Client: Which surface does this 79-residue minibinder cover? The target is a nitrite reductase/ring-hydroxylating ferredoxin subunit from Algoriphagus.

Target sequence: MGTFTLGKSRGQVLDMIPEWTINKIHVGEQVIALVRIDVNFHAFQTECPHRGTSLIHGSLTDDCEIICPLHYYRFDLKTVAGKVGSCGDLKIYDTELTDEGLKIFILSV

Starting binder: QPFFIPKGEIVIFPDPPGPDGIVRYRVFAKKDMTEDEIIELAVRLIKFDYGIDKDDLDVDKAKVTELSDGFFLVEIPIQ

Here is the predicted structure of the unmutated complex.
Amino acid sequence: MGTFTLGKSRGQVLDMIPEWTINKIHVGEQVIALVRIDVNFHAFQTECPHRGTSLIHGSLTDDCEIICPLHYYRFDLKTVAGKVGSCGDLKIYDTELTDEGLKIFILSV
Amino acid sequence: QPFFIPKGEIVIFPDPPGPDGIVRYRVFAKKDMTEDEIIELAVRLIKFDYGIDKDDLDVDKAKVTELSDGFFLVEIPIQ
């Protein structure tokens, strides 16, 4: 299990990561997606579980869902990281915003 | 072919090229990195993320701006 810390403080992370954007993050040998809504961060796999289409080009709903751009499947990002979703099982990674930055917990490489 | 960065302490946020023909990356570097090292990393990532070869980039005109302690904006024009 790998833990990565983005930024050096809570304030820096909030200043540098805009809300309602889908950010592609290279971390170690992994590529993940990161979305910020208010002070909540959602980290998840970049590839749609069905056909591997990149979710970086998808859409966000007001209900904190990511929509795959190919077949418009919806995935709830509010699910605790490390759990599979209902349809097509989206991998979600745990995050924790701390005074020392944003921790991202990656269970596998 | 996919290329992954084997450095667990560096988190990089690629931005797509804008209409001005400039590729932009936001880089968080936990270790001190020189401007040249940051540009070289960005050139490799541009190839990985966008398929743009180094020969199609005006690397000599690249700009690196520190937006916040350890956070950098890298701007590289496309030729």

Consultant: It covers the target's strand around K24 to V27 and a neighbouring patch that includes L6, K8, Q12, M16 and I17. The binder's first strand lies alongside, with a backbone hydrogen bond from its I12 to target H26. All the structures and binding changes here come from computation, not from experiment.

Client: What does the opening round, V11I/F13L/R26Q, do?

Consultant: Predicted affinity is lower. Binder V11 and F13 normally nestle against target L6 and I25, and R26 hydrogen-bonds to the target's N23 and M16 backbone. All the replacements make only glancing contact, the binder shifts, and the backbone bond to target H26 disappears. Keeping a side chain hydrophobic may not be enough to keep its fit.

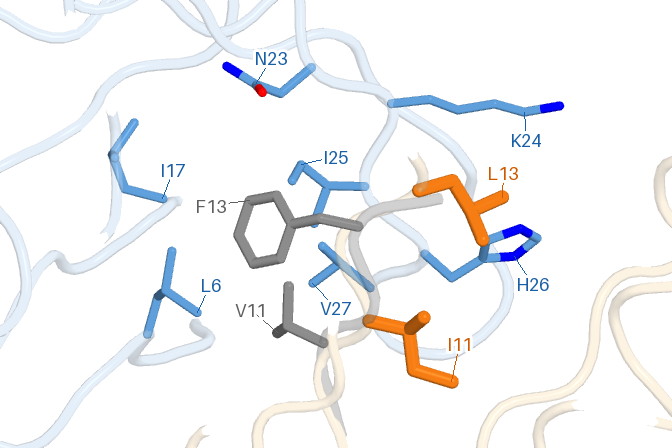
Binder F13L and V11I near target L6, I17, N23 and I25, with old side chains gray, new ones orange and target residues blue. The close-ups each come from a single predicted structure, whose polar contacts are dashed; a bond that most other predictions lack is treated as absent in the text.

Client: How about I5M/V11E/F28Y?

Consultant: That is predicted to be very damaging, and no reliable bound arrangement emerges. V11E would put a charge against the target's nonpolar L6, I25 and V27, a plausible cause. But F28Y also adds a hydroxyl near target L6, G7 and K8, and I5M alters a light contact with target G28.

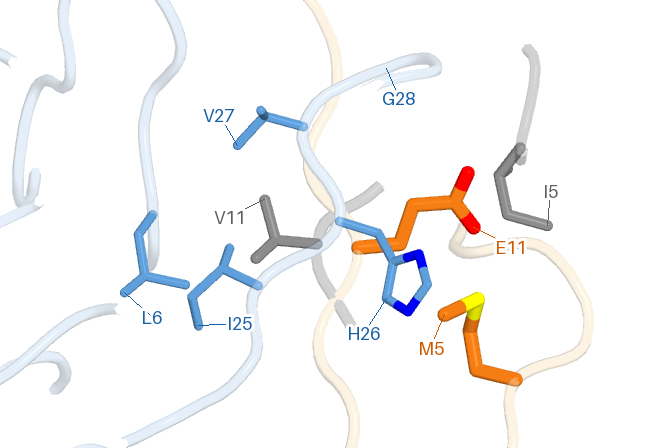
Binder V11E and I5M beside target L6, I25, V27 and G28.

Client: And F13L/R26V/L45S?

Consultant: Predicted affinity is far lower, with the binder's placement uncertain. Leucine lacks the broad ring that F13 lays against target L6, I17 and I25. Valine cannot make arginine's side-chain hydrogen bonds, and serine offers target H26 less surface than L45 does.

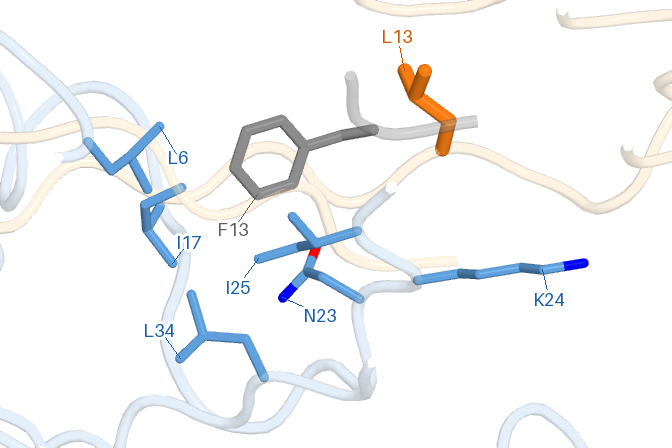
Binder F13L, overlaid on the earlier pose, among target L6, I17, N23 and I25.

Client: What happens with I5R/P14R/S68I?

Consultant: The set is predicted to be severely damaging, leaving no dependable complex. Binder P14 rests against target K24 and H26, so an arginine there might meet repulsion from the lysine. S68I removes the hydroxyl available to target Q12, while I5R adds charge near target G28.

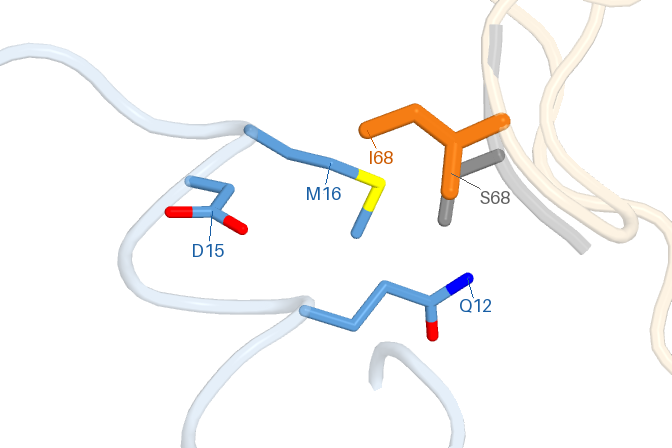
Binder S68I next to target Q12, D15 and M16.

Client: Where does F4S/V11A/F28L land?

Consultant: Predicted affinity is lower than for the starting design, still the current lead. Serine only grazes target E29, where the binder's phenylalanine sits snugly, and alanine hardly reaches target L6 and I25. Binder L28 keeps target L6 and G7 but trades K8 for M16, and binder S68 loses its packing. The smaller side chains probably fill the interface less well.

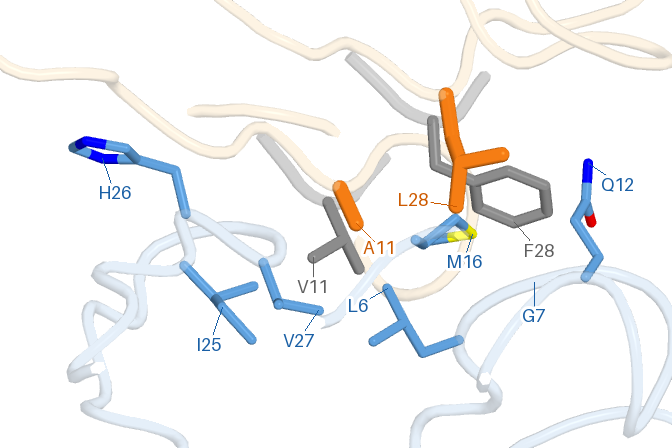
Binder F28L and V11A with target L6, G7, M16 and I25.

Client: What about F4W/R26L/D69N?

Consultant: Predicted affinity is much lower, and the docking becomes unreliable. Binder D69 forms a salt bridge with target K8, which neutral asparagine cannot preserve. R26L gives up hydrogen bonds to target M16 and N23, and F4W adds bulk beside target E29. Their separate costs are unknown.

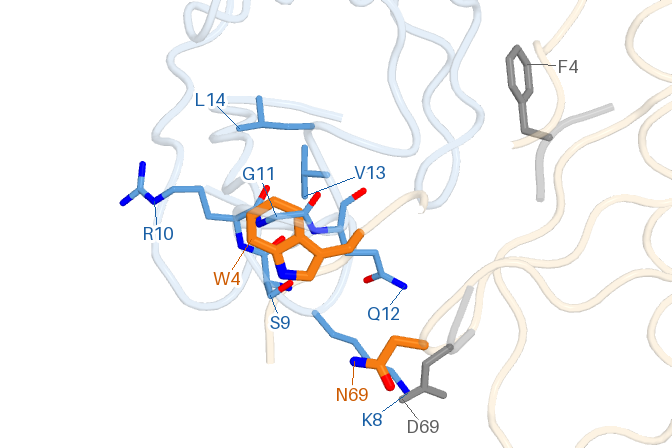
Binder D69N and F4W, overlaid on the earlier pose, with target K8 through L14.

Client: How does I12E/R26E/F71R fare?

Consultant: It is predicted to be highly damaging, with no convincing binding mode. Glutamate at binder 26 cannot donate a hydrogen bond to the target's M16 backbone. F71R replaces a ring lying on target L6, Q12 and M16 with a charged chain, and I12E might unsettle the strand pairing with target H26.

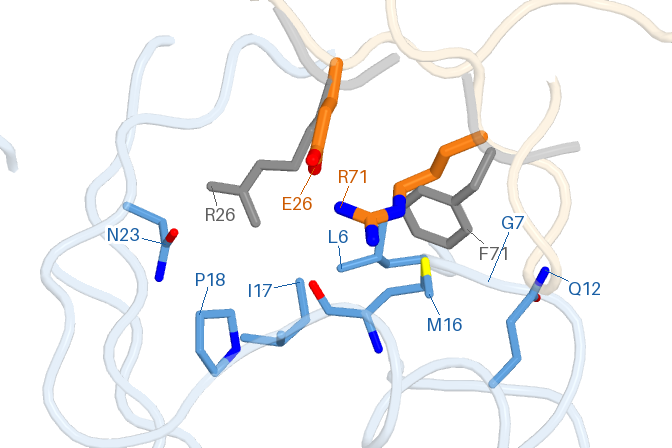
Binder R26E and F71R, overlaid on the earlier pose, near target L6, Q12, M16 and N23.

Client: What comes of F3M/P14V/D56N?

Consultant: Predicted affinity is higher, so this becomes the current lead. Binder V14 packs against target K24, as proline does, and adds a backbone hydrogen bond to it. Proline has no amide hydrogen to donate, so the substitution plausibly extends the pairing between strands. Binder M3 just brushes target E29 and N56 makes no lasting contact, though neither can be ruled out as a contributor.

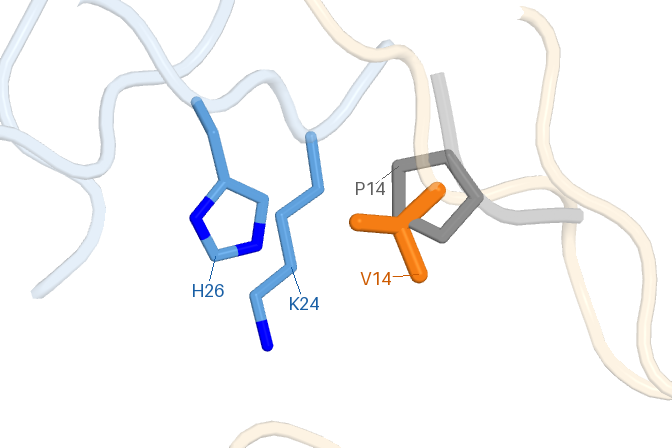
Binder P14V alongside target K24 and H26.

Client: On that background, what does I5L/I12F/V14L give?

Consultant: It is predicted to be damaging. The substituted positions keep their contacts, including the backbone bonds to target K24 and H26, so those do not explain the result. Farther off, binder D49 gains packing on target H26, but F28 loses target K8, and S68 loses its packing on target Q12 and M16. Bulkier strand residues may subtly reseat the binder.

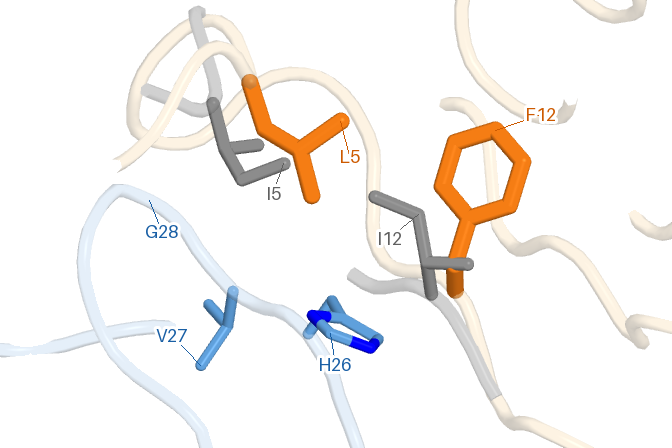
Binder I12F and I5L by target H26, V27 and G28.

Client: And R26V/F28S/S68L?

Consultant: Predicted affinity is far lower, and the binder finds no trustworthy position. The substitutions remove side chains that hydrogen-bond to target M16 and Q12, along with the ring covering target L6, G7 and K8. That probably strips too much from this patch.

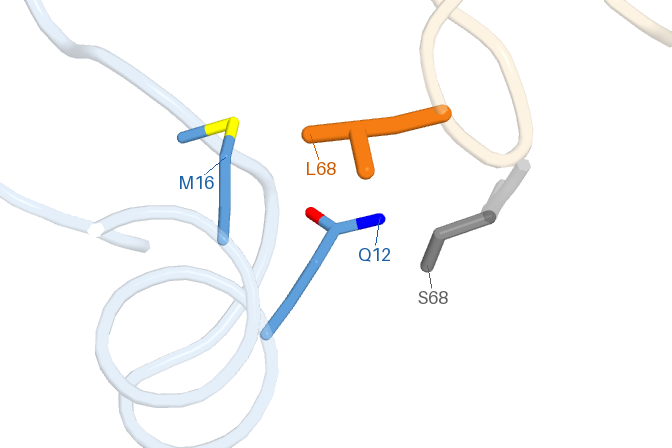
Binder S68L facing target Q12 and M16.

Client: What is the effect of F28N/F48D/D49V?

Consultant: It is predicted to be very damaging, with the complex poorly defined. In the current lead, binder F48 leans on target H26, while D49 hydrogen-bonds to that histidine and forms a salt bridge with target K24. Swapping their nonpolar and acidic characters likely spoils both roles. Asparagine is also a poor stand-in for the F28 ring against target L6.

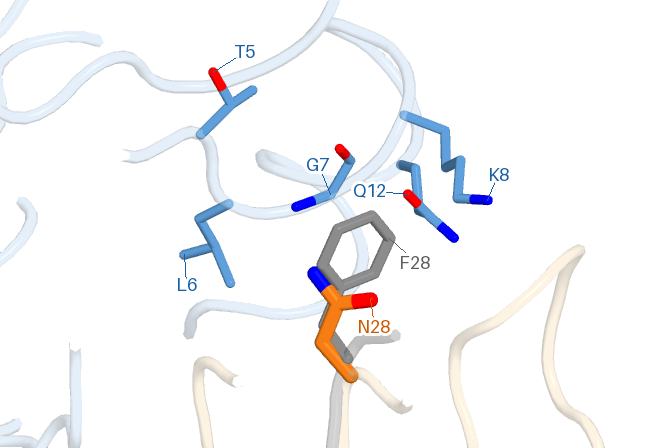
Binder F28N near target T5, L6, G7 and K8.

Client: How does F4R/I12N/K30M do?

Consultant: Predicted affinity is much lower, and no clear bound structure appears. Binder positions 4 and 30 have little or no target contact in the current lead, whereas I12 both pairs with and packs on target H26. Asparagine favors strands less than isoleucine does, making it a suspect, though not a proven one.

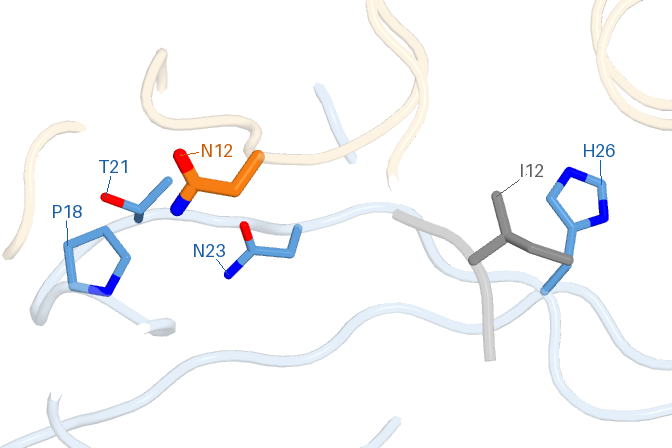
Binder I12N, overlaid on the earlier pose, with target P18, T21, N23 and H26.

Client: What about F13Y/F48M/D49G?

Consultant: This combination is predicted to be severely damaging, and the binder's orientation is unresolved. Tyrosine would bring a hydroxyl into the largely nonpolar site around target L6, I17, I25 and L34. Binder 48 loses its ring beside target H26, and glycine at 49 gives up the bonds to target K24 and H26 and may loosen the binder's helix.

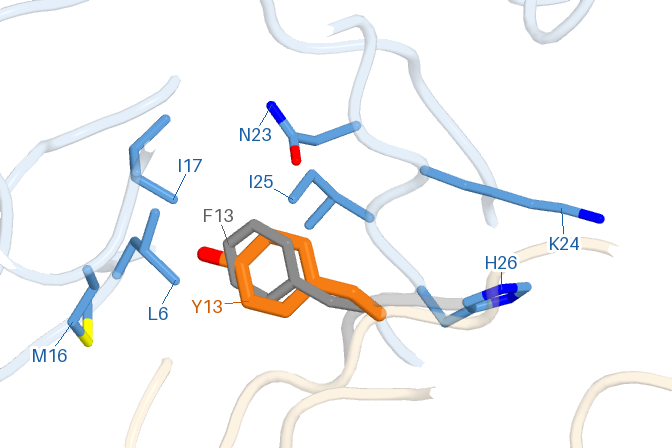
Binder F13Y among target L6, M16, I17 and I25.

Client: And F13Y/F48Q/F71H?

Consultant: Predicted affinity is far lower, although here there is a bound structure to inspect. Binder Y13 touches target M16, I17 and I25 but loses L6, N23 and L34. Binder H71 keeps target M16 while losing L6 and Q12, and Q48 only skims target H26 and V31. More polar side chains seem to cover these surfaces poorly, especially target L6.

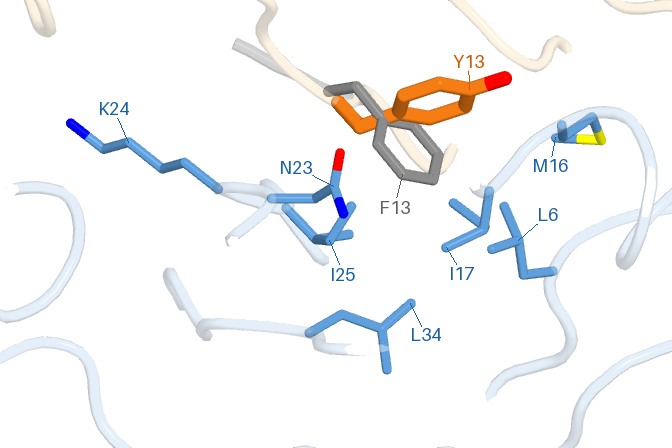
Binder F13Y with target L6, I17, N23, I25 and L34.

Client: What does F4R/I5L/I12V bring?

Consultant: It is predicted to be advantageous and becomes the current lead. Binder R4 now packs against target E29, where opposite charges could help, and F28 gains target M16. Binder V12 keeps the backbone bond to target H26 without packing on it. Yet L5 has less contact, and binder D49's salt bridge to target K24 goes, as does some packing by V11 and F13, so contacts explain the gain only partly. F4R and I5L also appear in unfavorable rounds, which shows how much the accompanying substitutions matter.

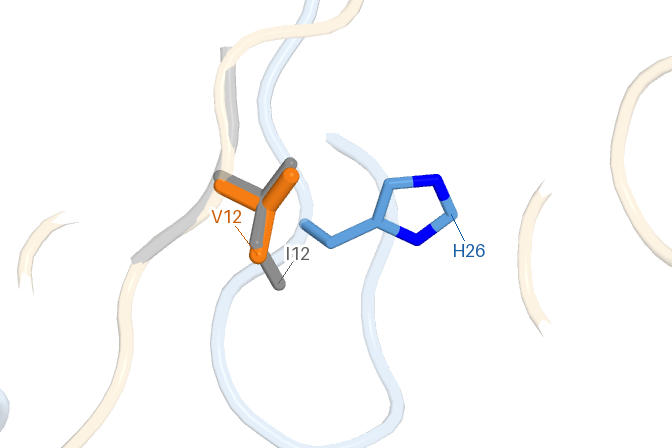
Binder I12V beside target H26.

Client: From there, how does G8E/V11A/D49E compare?

Consultant: Predicted affinity is lower. Binder E49 restores the salt bridge to target K24 and keeps the hydrogen bond to H26, while position 8 still only grazes target F4. Binder A11 leaves target L6 and I25 for F4, and binder F28 exchanges target M16 for F4. Despite further new contacts with target N23 and T5, the lost hydrophobic packing may count for more.

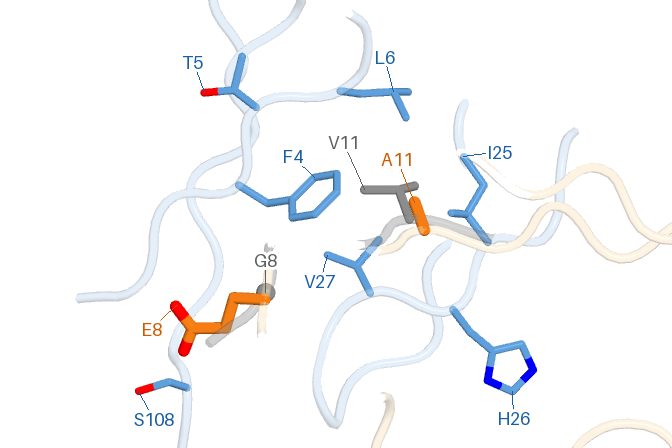
Binder V11A and G8E near target F4, L6, I25 and V27.

Client: Which design comes out best overall?

Consultant: The one carrying F3M/P14V/D56N and F4R/I5L/I12V. Its predicted affinity is much higher than the starting design's, and its interface is modelled with confidence.

Final binder: QPMRLPKGEIVVFVDPPGPDGIVRYRVFAKKDMTEDEIIELAVRLIKFDYGIDKDNLDVDKAKVTELSDGFFLVEIPIQ

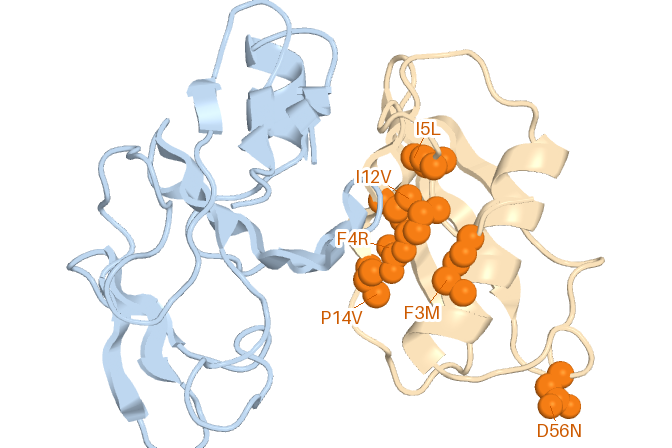
The whole final complex, with the target pale blue, the binder pale orange and side chains that differ from the start as orange spheres.

Client: So what does this target want from a binder?

Consultant: The predictions favor a binder strand that pairs, backbone to backbone, with target H26 and K24, best served here by valines at binder 12 and 14. They favor close nonpolar cover of target L6, I17, I25 and M16, shared among binder V11, F13, F28 and F71, with binder L45 and F48 against target H26.

Around that core, they favor keeping binder R26 as a donor to the target's M16 backbone, D49 for target H26, S68 for target Q12 and acidic D69 for target K8. Arginine at binder 4 appears compatible with target E29.

They disfavor shrinking the core side chains or making them polar or charged, removing those hydrogen-bonding partners, and adding bulk at binder 12 and 14. Since every round combines substitutions, each preference for a single position remains an inference.